The target is the bacterial acyl-coenzyme A thioesterase PaaI.

Target sequence: MDPNAAHQMFEADEASRALGIELVEAADGHAVARMKITSAMVNGHDIAHGGYLFLLADTTFACACNSHGPVTVAAGAEIDFVASARLGDELTATAAERTRYGRNGIYDVTVCRADGAVIAEFRGRSRVIGQKDKS

Starting nanobody, numbered sequentially along the chain: QVQLVESGGGLVQPGGSLRLSCVASGFTYGFTYQNWFRQAPGKEREFVAGVLVPVNILYYADSVKGRFTVSRDDAKNTVYLQMNSLKPEDTGVYYCKRQYVLIHEELWGQGTQVTVSS

Predicted structure:
Amino acid sequence: MDPNAAHQMFEADEASRALGIELVEAADGHAVARMKITSAMVNGHDIAHGGYLFLLADTTFACACNSHGPVTVAAGAEIDFVASARLGDELTATAAERTRYGRNGIYDVTVCRADGAVIAEFRGRSRVIGQKDKS
Amino acid sequence: QVQLVESGGGLVQPGGSLRLSCVASGFTYGFTYQNWFRQAPGKEREFVAGVLVPVNILYYADSVKGRFTVSRDDAKNTVYLQMNSLKPEDTGVYYCKRQYVLIHEELWGQGTQVTVSS
């Protein structure tokens, strides 16, 4: 697999690495990442804090939009927590581009457990900031 | 309509092996879980093992790790579950499930009976 901007960005991403997030694929406006829920991520009910689910989805979204090459940042995001994730769950996030228009993009991310159960649905809005115009 | 058909179930002694097949009549589309579940009498259906295609991430329930293996034959649109070192607690109806992640659709097969008994 040829390295691209998304993989290079992820290799430098200490926040994602600290949580054990693994980038599986990033290309052509889509990305797949995975993360296991550890004891450091759960509340007093053994349920993962939503912030960890958000970060997994956000990282996957970032890889998807940066897979086109130009430096791209989040301009907005929203998440719906559909079901609880618990200690030991192996989560997979799949991001897909919905559309691009100008410097903007819309991406959907679905976070699932190993059994395919949907844990969260996320929509990210991206904006290209590092694109160099050719004159 | 897309259909999933399981086969390969049967009666086997403890320690034995079986291979289940799940043939799909339909096209694989996008990111898709191709999973096996099982249900014992009086119990809830539980996840056994599966694969997320096309990235080939494999998943196994703790109770079957090291004993069961998921594989695929894309030309036949088939997913397999190789079950080794079978135990009585593996008894149940085994279902295949295909979940198309990005369009939020799923399909279930009709199931195949696996019985592990002396």

All structures and binding effects described here are computed predictions, not laboratory measurements.

The first step, Tyr59Leu in the binder's CDR2, is predicted to weaken binding. Tyr59 donates or accepts a hydrogen bond at target Thr92 and rests against target Ala114, whereas leucine keeps only the Ala114 contact. A branched aliphatic side chain may be a poor substitute for a flat, polar ring at this site. The starting design remains the incumbent, the best design so far and the basis for the next edit.

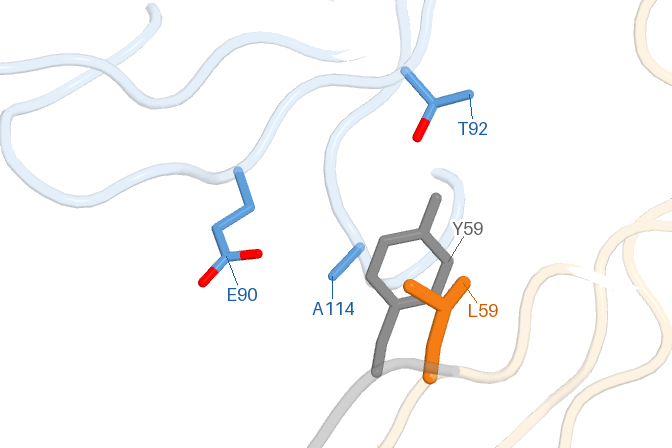
Tyr59Leu near target Glu90, Thr92 and Ala114, with the old side chain in gray, the new one in orange and target residues in blue. Here and below, any dashes link polar atoms that lie close in one sampled model; the description keeps to bonds found in a majority of the models.

Ile57Trp + Val101Tyr comes out far behind in the prediction. In the incumbent, Ile57 of CDR2 lies against target Val24 and Arg34, and Val101 of CDR3 against target Thr110. The variant cannot be placed reliably on the target, so its contacts are unknown. Large aromatic rings may crowd sites that accommodate compact side chains, but either edit could be responsible, and both are dropped.

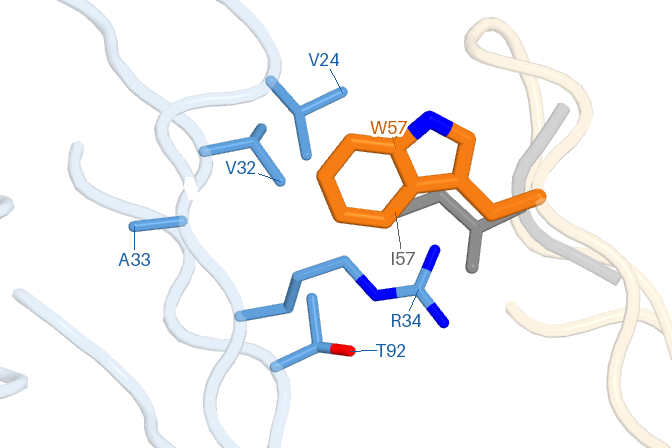
Ile57Trp near target Val24, Val32 and Arg34, with the variant superimposed on the earlier design's pose.

Leu102Ile, in CDR3, gives a poorer predicted binder. Leucine sits against target Ala96, while isoleucine only grazes that residue and target Arg98. The two side chains are equal in size and similarly hydrophobic, so a looser fit is a possible explanation, although these contacts say little more. Leu102 stays.

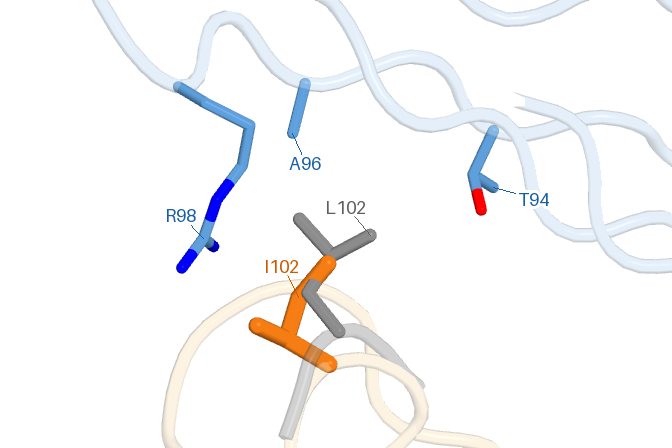
Leu102Ile beside target Thr94, Ala96 and Arg98.

With Phe31Tyr in CDR1, the nanobody is predicted to bind more tightly. The ring keeps its contacts with His30, Val32 and Thr94 on the target's strands, and the residue gains a hydrogen bond to target Glu25. The added hydroxyl probably accounts for the gain, since it offers the carboxylate a donor without disturbing the existing packing. This variant becomes the incumbent.

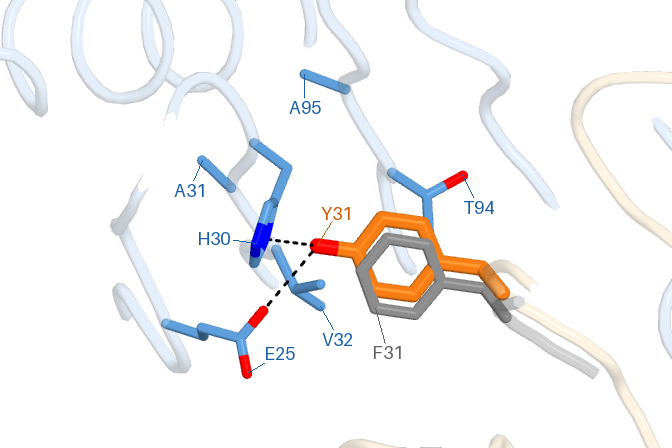
Phe31Tyr among target Glu25, His30, Val32 and Thr94.

The next step, His104Lys + Glu105Val in CDR3, is predicted to strengthen binding. His104 forms a hydrogen bond with target Glu121; lysine instead makes a salt bridge to it and also hydrogen-bonds to target Thr110. A long, positively charged side chain is well suited to this pairing of an acid and a hydroxyl. Binder position 105 has no lasting contact with the target before or after. The contacts point to lysine, but removing the neighboring negative charge could also matter, and the edits are carried forward together.

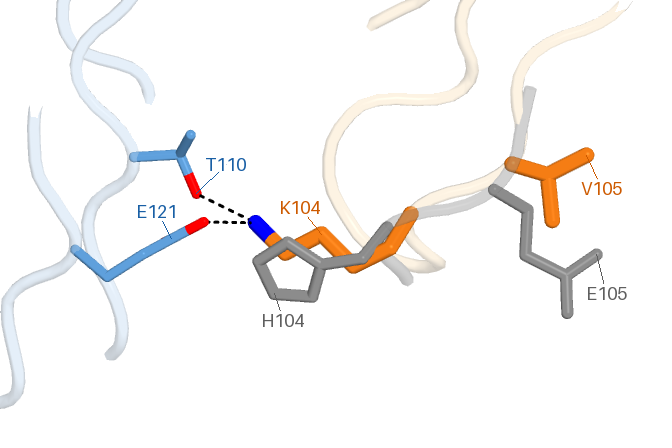
His104Lys + Glu105Val, with target Thr110 and Glu121.

Tyr59Ile + Lys104Thr is a much poorer predicted binder than the incumbent. Ile59 still meets target Ala114 but, like leucine earlier, lacks the ring and the hydrogen bond to target Thr92. Thr104, short and uncharged, only brushes target Glu121, giving up both the salt bridge and the bond to target Thr110. Binder Val55 also loses touch with target Val24. The loss cannot be apportioned between the edits, and neither is kept.

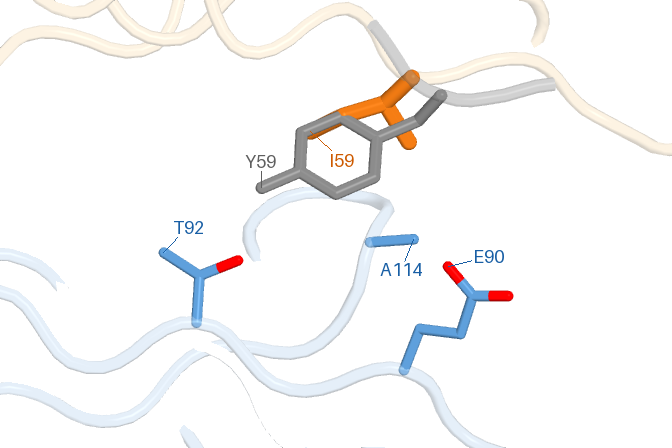
Tyr59Ile near target Glu90, Thr92 and Ala114.

For Val55Leu + Lys97Tyr, the prediction is much weaker binding. Val55 in CDR2 contacts target Val24 and Glu25, whereas leucine meets Glu25 and Val32. At the base of CDR3, Lys97 just reaches target Asp115, and tyrosine makes similarly faint contact with Asp115 and Gly116 while removing a positive charge near the acid. Elsewhere, binder Ile57 parts from target Val24, and binder Gln99 no longer nestles against target Gly116. These wider losses suggest that one or both larger residues shift the nanobody's seating. The incumbent stands.

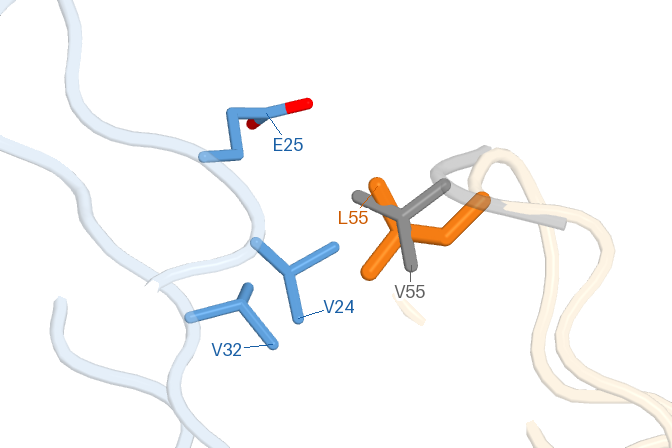
Val55Leu beside target Val24, Glu25 and Val32.

Tyr33Ile + Leu102Val leaves predicted binding essentially unchanged. In CDR1, isoleucine covers the same target residues as tyrosine, Cys112 and Gly116, and Val102 settles against target Ala96, which leucine only skims in this incumbent. Binder Asn35 gains a hydrogen bond to the backbone of target Ala114, and binder Val101 gains contact with target Thr94. Position 33 therefore appears able to do without an aromatic ring, though the edits could offset each other. The pair is not adopted.

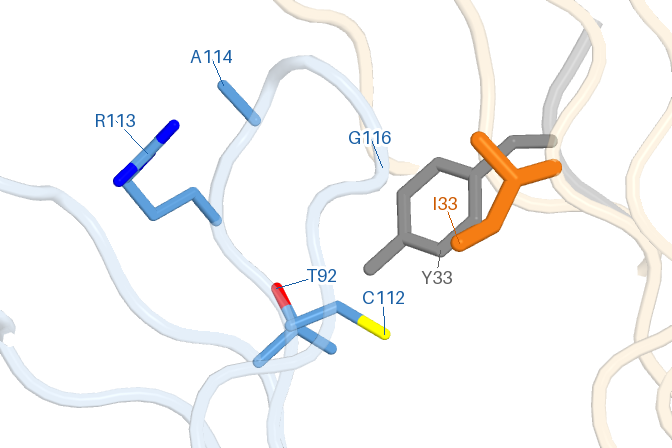
Tyr33Ile near target Cys112, Ala114 and Gly116.

Val55Ile on its own comes out behind in the prediction. Like leucine, isoleucine keeps the contact with target Glu25 and trades target Val24 for Val32. Because a single added methylene group is enough to cause a setback, this site appears to prefer the smaller valine, which is retained.

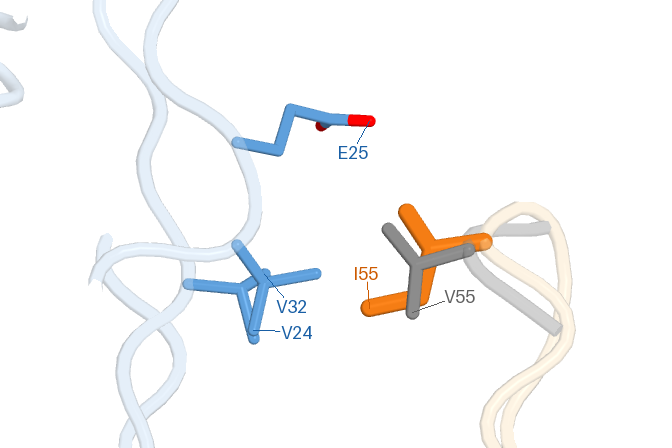
Val55Ile beside target Val24, Glu25 and Val32.

Val53Leu + Tyr59His, both in CDR2, comes out ahead in the prediction and becomes the incumbent. Neither valine nor leucine at position 53 engages the target consistently. His59 keeps the contact with target Ala114 but not the hydrogen bond to target Thr92, and binder Leu102 now leans against target Arg98. The contacts do not readily explain the gain, and neither edit can take the credit alone. The Thr92 bond is evidently dispensable in this design, so the earlier aliphatic replacements at position 59 may have suffered more from lacking a flat, polar ring.

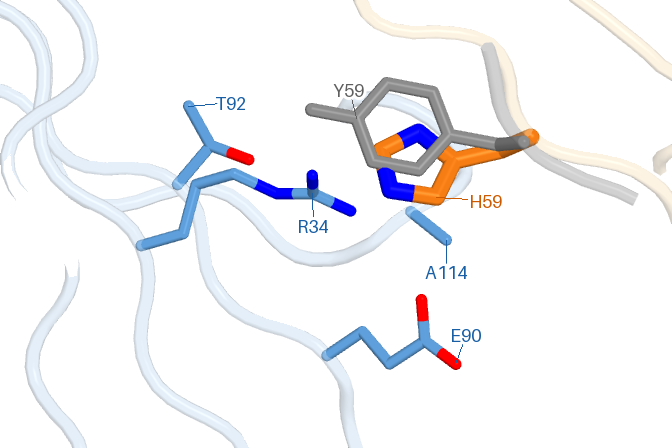
Tyr59His near target Arg34, Glu90, Thr92 and Ala114.

After Ile57Glu, the design is predicted to bind more weakly. Glutamate stays in contact with target Val24 and forms a salt bridge with target Arg34, and framework Phe37 of the binder gains contact with target Asp115. The new charge pair may not repay the cost of stripping water from a carboxylate and setting it beside a valine. Isoleucine, which can lie against both Val24 and the hydrocarbon portion of Arg34, is kept.

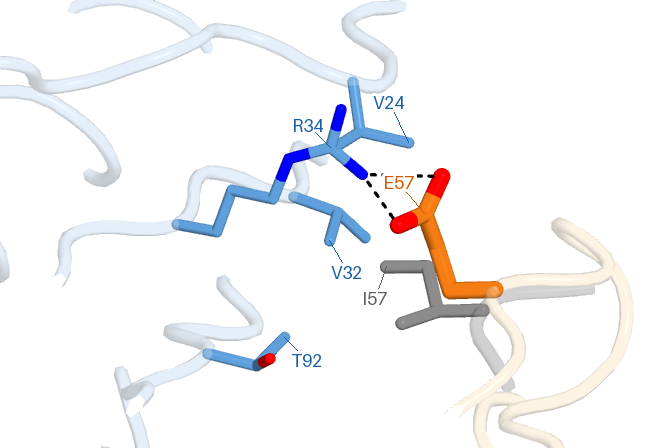
Ile57Glu near target Val24, Val32 and Arg34.

Gln34Met + Leu102Glu makes no appreciable difference to predicted binding. Binder position 34, in CDR1, has no persistent target contact with either side chain. Glu102 replaces leucine's nonpolar contact with target Arg98 by a salt bridge and also touches target Ala96. Binder Val55 picks up target Val32, while binder Tyr31 loses a hydrogen bond that it makes to target His30 in the incumbent. The gains and losses may balance, and the incumbent is unchanged.

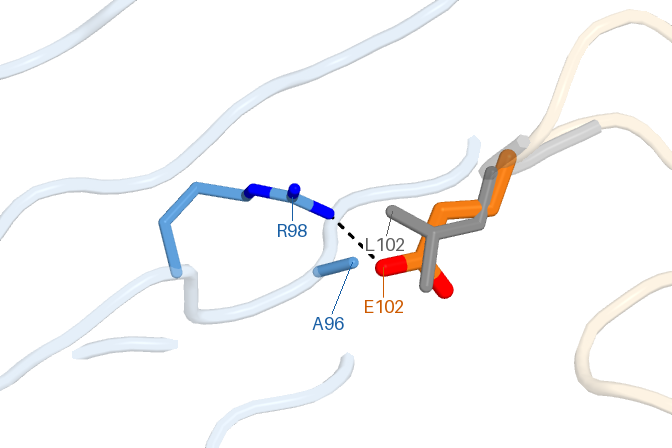
Leu102Glu, from the paired edit, with target Ala96 and Arg98.

Tested alone, Leu102Glu again comes out level in the prediction. The salt bridge to target Arg98 and the contact with target Ala96 recur, as does the loss of the bond between binder Tyr31 and target His30. This suggests that Gln34Met had little effect in the preceding step. As at position 57, pairing an acid with a target arginine brings no net predicted benefit, and Leu102 remains.

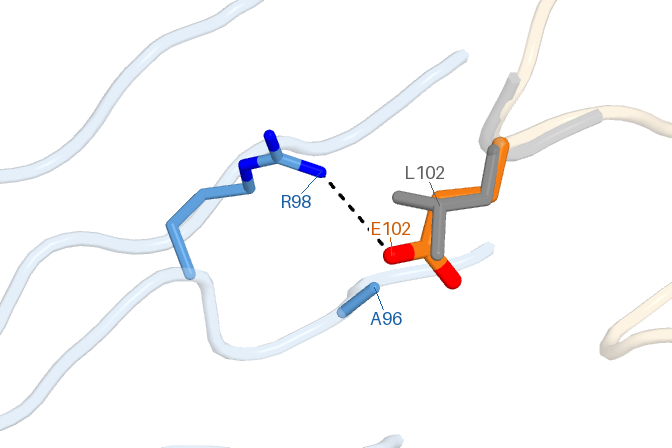
Leu102Glu as a single edit, with target Ala96 and Arg98.

Tyr31Ile + Tyr33Thr is predicted to bind far more weakly, and no dependable model of the complex emerges. The edits remove both CDR1 tyrosines. Tyr31 hydrogen-bonds to target Glu25 and His30 and lies across His30, Val32 and Thr94, while Tyr33 covers target Cys112 and Gly116. Isoleucine cannot supply those side-chain hydrogen bonds, and threonine offers much less nonpolar surface. Either change could drive the result, so both are discarded without a verdict on each.

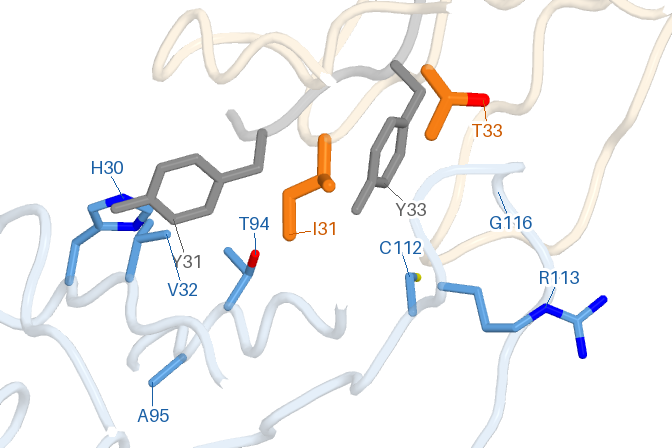
Tyr31Ile + Tyr33Thr, with target His30, Val32, Thr94, Cys112 and Gly116.

Tyr33Asp + Asn35Leu, also in CDR1, falls far behind in the prediction, and its position on the target is uncertain. Aspartate would bring a negative charge to the uncharged patch at target Cys112 and Gly116, close to the target's own Asp115. Leucine lacks the amide with which binder Asn35 hydrogen-bonds to the backbone of Asp115. Both are plausible liabilities, although this step does not separate them. The incumbent is retained.

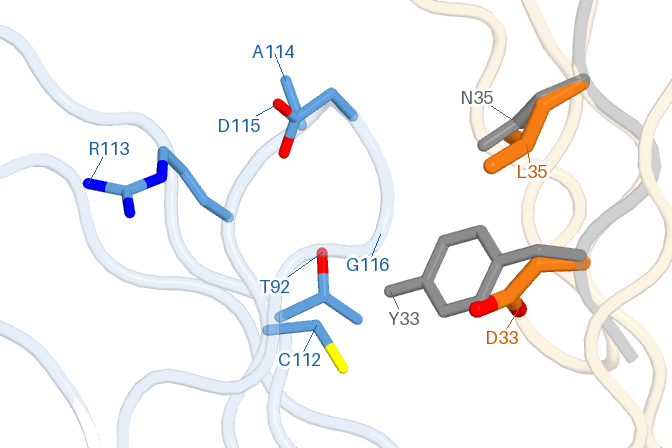
Tyr33Asp + Asn35Leu near target Cys112, Ala114, Asp115 and Gly116, with the variant superimposed on the earlier design's pose.

With Thr32Ile, predicted binding stays about the same. This CDR1 position makes no sustained contact with the target as either residue, which fits its apparent indifference to the change. Binder Leu102 loses its contact with target Arg98 at no evident cost. The edit is not carried forward.

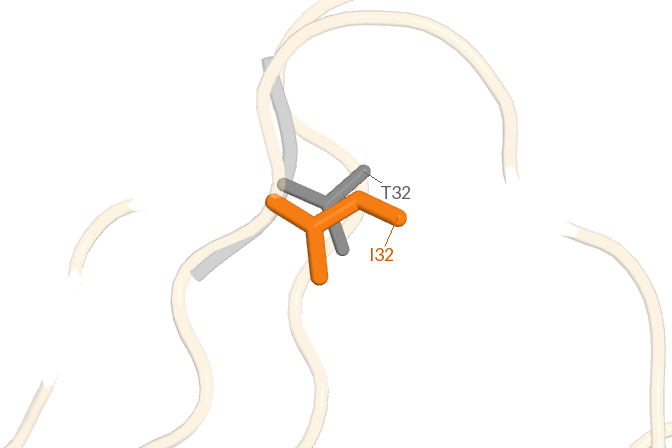
Thr32Ile, with no target residue near enough to be drawn.

Asn35Asp + Val101Ala is predicted to weaken binding greatly and yields no trustworthy binding arrangement. Aspartate has nearly the shape of Asn35, but it lacks the amide's hydrogen-bond donor and would place a negative charge near target Asp115. Alanine would shorten the side chain that meets target Thr110 from binder position 101. Repulsion, lost packing or both may be at work, and neither edit is kept.

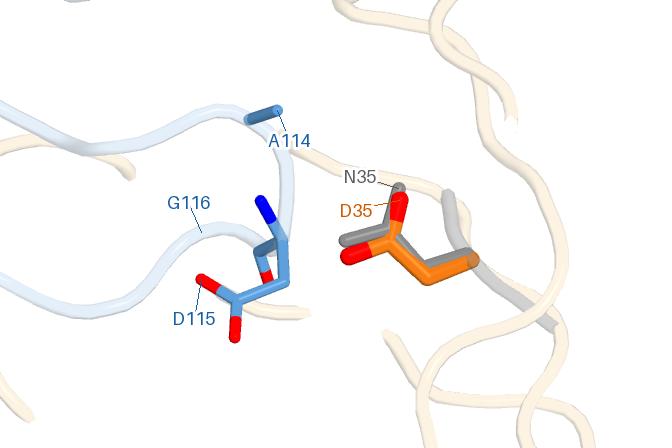
Asn35Asp near target Ala114, Asp115 and Gly116, with the variant superimposed on the earlier design's pose.

Lys104Leu produces a poorer predicted binder. Leucine makes only glancing contact with target Glu121 and forms neither the salt bridge nor the hydrogen bond to target Thr110. Nearby, binder Leu102 shifts from target Arg98 to Ala96. This single edit supports the inference that lysine's charged amino group contributes something that hydrophobic bulk cannot replace. Lys104 stays.

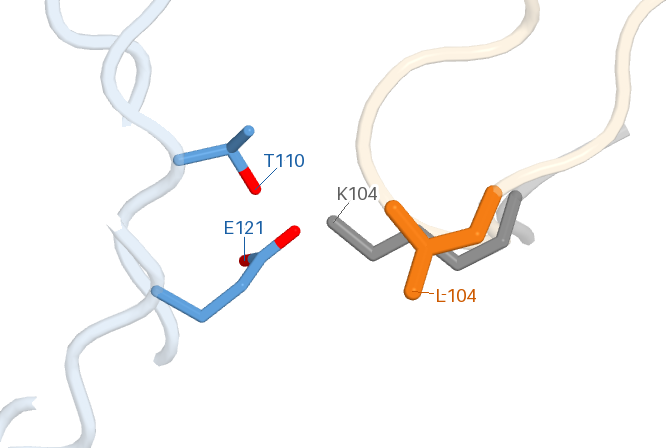
Lys104Leu with target Thr110 and Glu121.

The best design overall carries Phe31Tyr + Val53Leu + Tyr59His + His104Lys + Glu105Val. It is predicted to bind much more tightly than the starting nanobody, and its interface is modelled with confidence.

Final sequence: QVQLVESGGGLVQPGGSLRLSCVASGFTYGYTYQNWFRQAPGKEREFVAGVLLPVNILHYADSVKGRFTVSRDDAKNTVYLQMNSLKPEDTGVYYCKRQYVLIKVELWGQGTQVTVSS

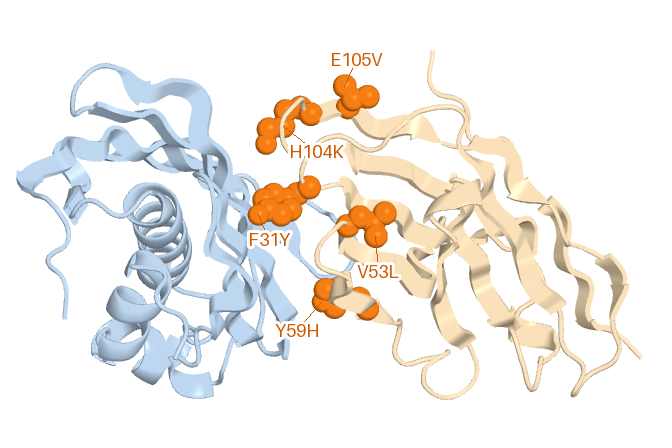
The whole final complex, with the target in pale blue, the binder in pale orange and side chains that differ from the start as orange spheres.

On this face of PaaI, the predictions favor a binder that fits closely against the strands and supplies partners for their acidic side chains. The clearest preferences are tyrosine at binder position 31, which covers target His30, Val32 and Thr94 while hydrogen-bonding to Glu25 and His30, and lysine at position 104, which engages target Glu121 and Thr110. Valine at position 55 and isoleucine at 57 suit the patch formed by target Val24, Glu25 and Arg34. Position 59 appears to favor a flat, polar ring against target Ala114, with histidine supported only in combination with Leu53.

The target's Ala114 to Gly116 loop is held in the model by backbone hydrogen bonds from binder Asn35 and Gln99 and by contact with framework Phe47; the latter two residues were never varied. Beside this loop, binder position 33 seems to need a sizeable, largely nonpolar side chain over target Cys112 and Gly116, and Val101 supplies a compact contact with target Thr110. Binder position 102 is more permissive, accepting leucine or glutamate, though isoleucine fares worse.

The predictions argue against enlarging position 55, placing an acid at 57, using aliphatic residues at 59 or removing the charge at 104. On the weaker evidence of paired edits, they also disfavor bulky aromatics at 57 and 101, stripping both CDR1 tyrosines, replacing Asn35 and adding acids near target Asp115. New salt bridges to target Arg34 or Arg98 offer no predicted advantage over the nonpolar contacts they replace.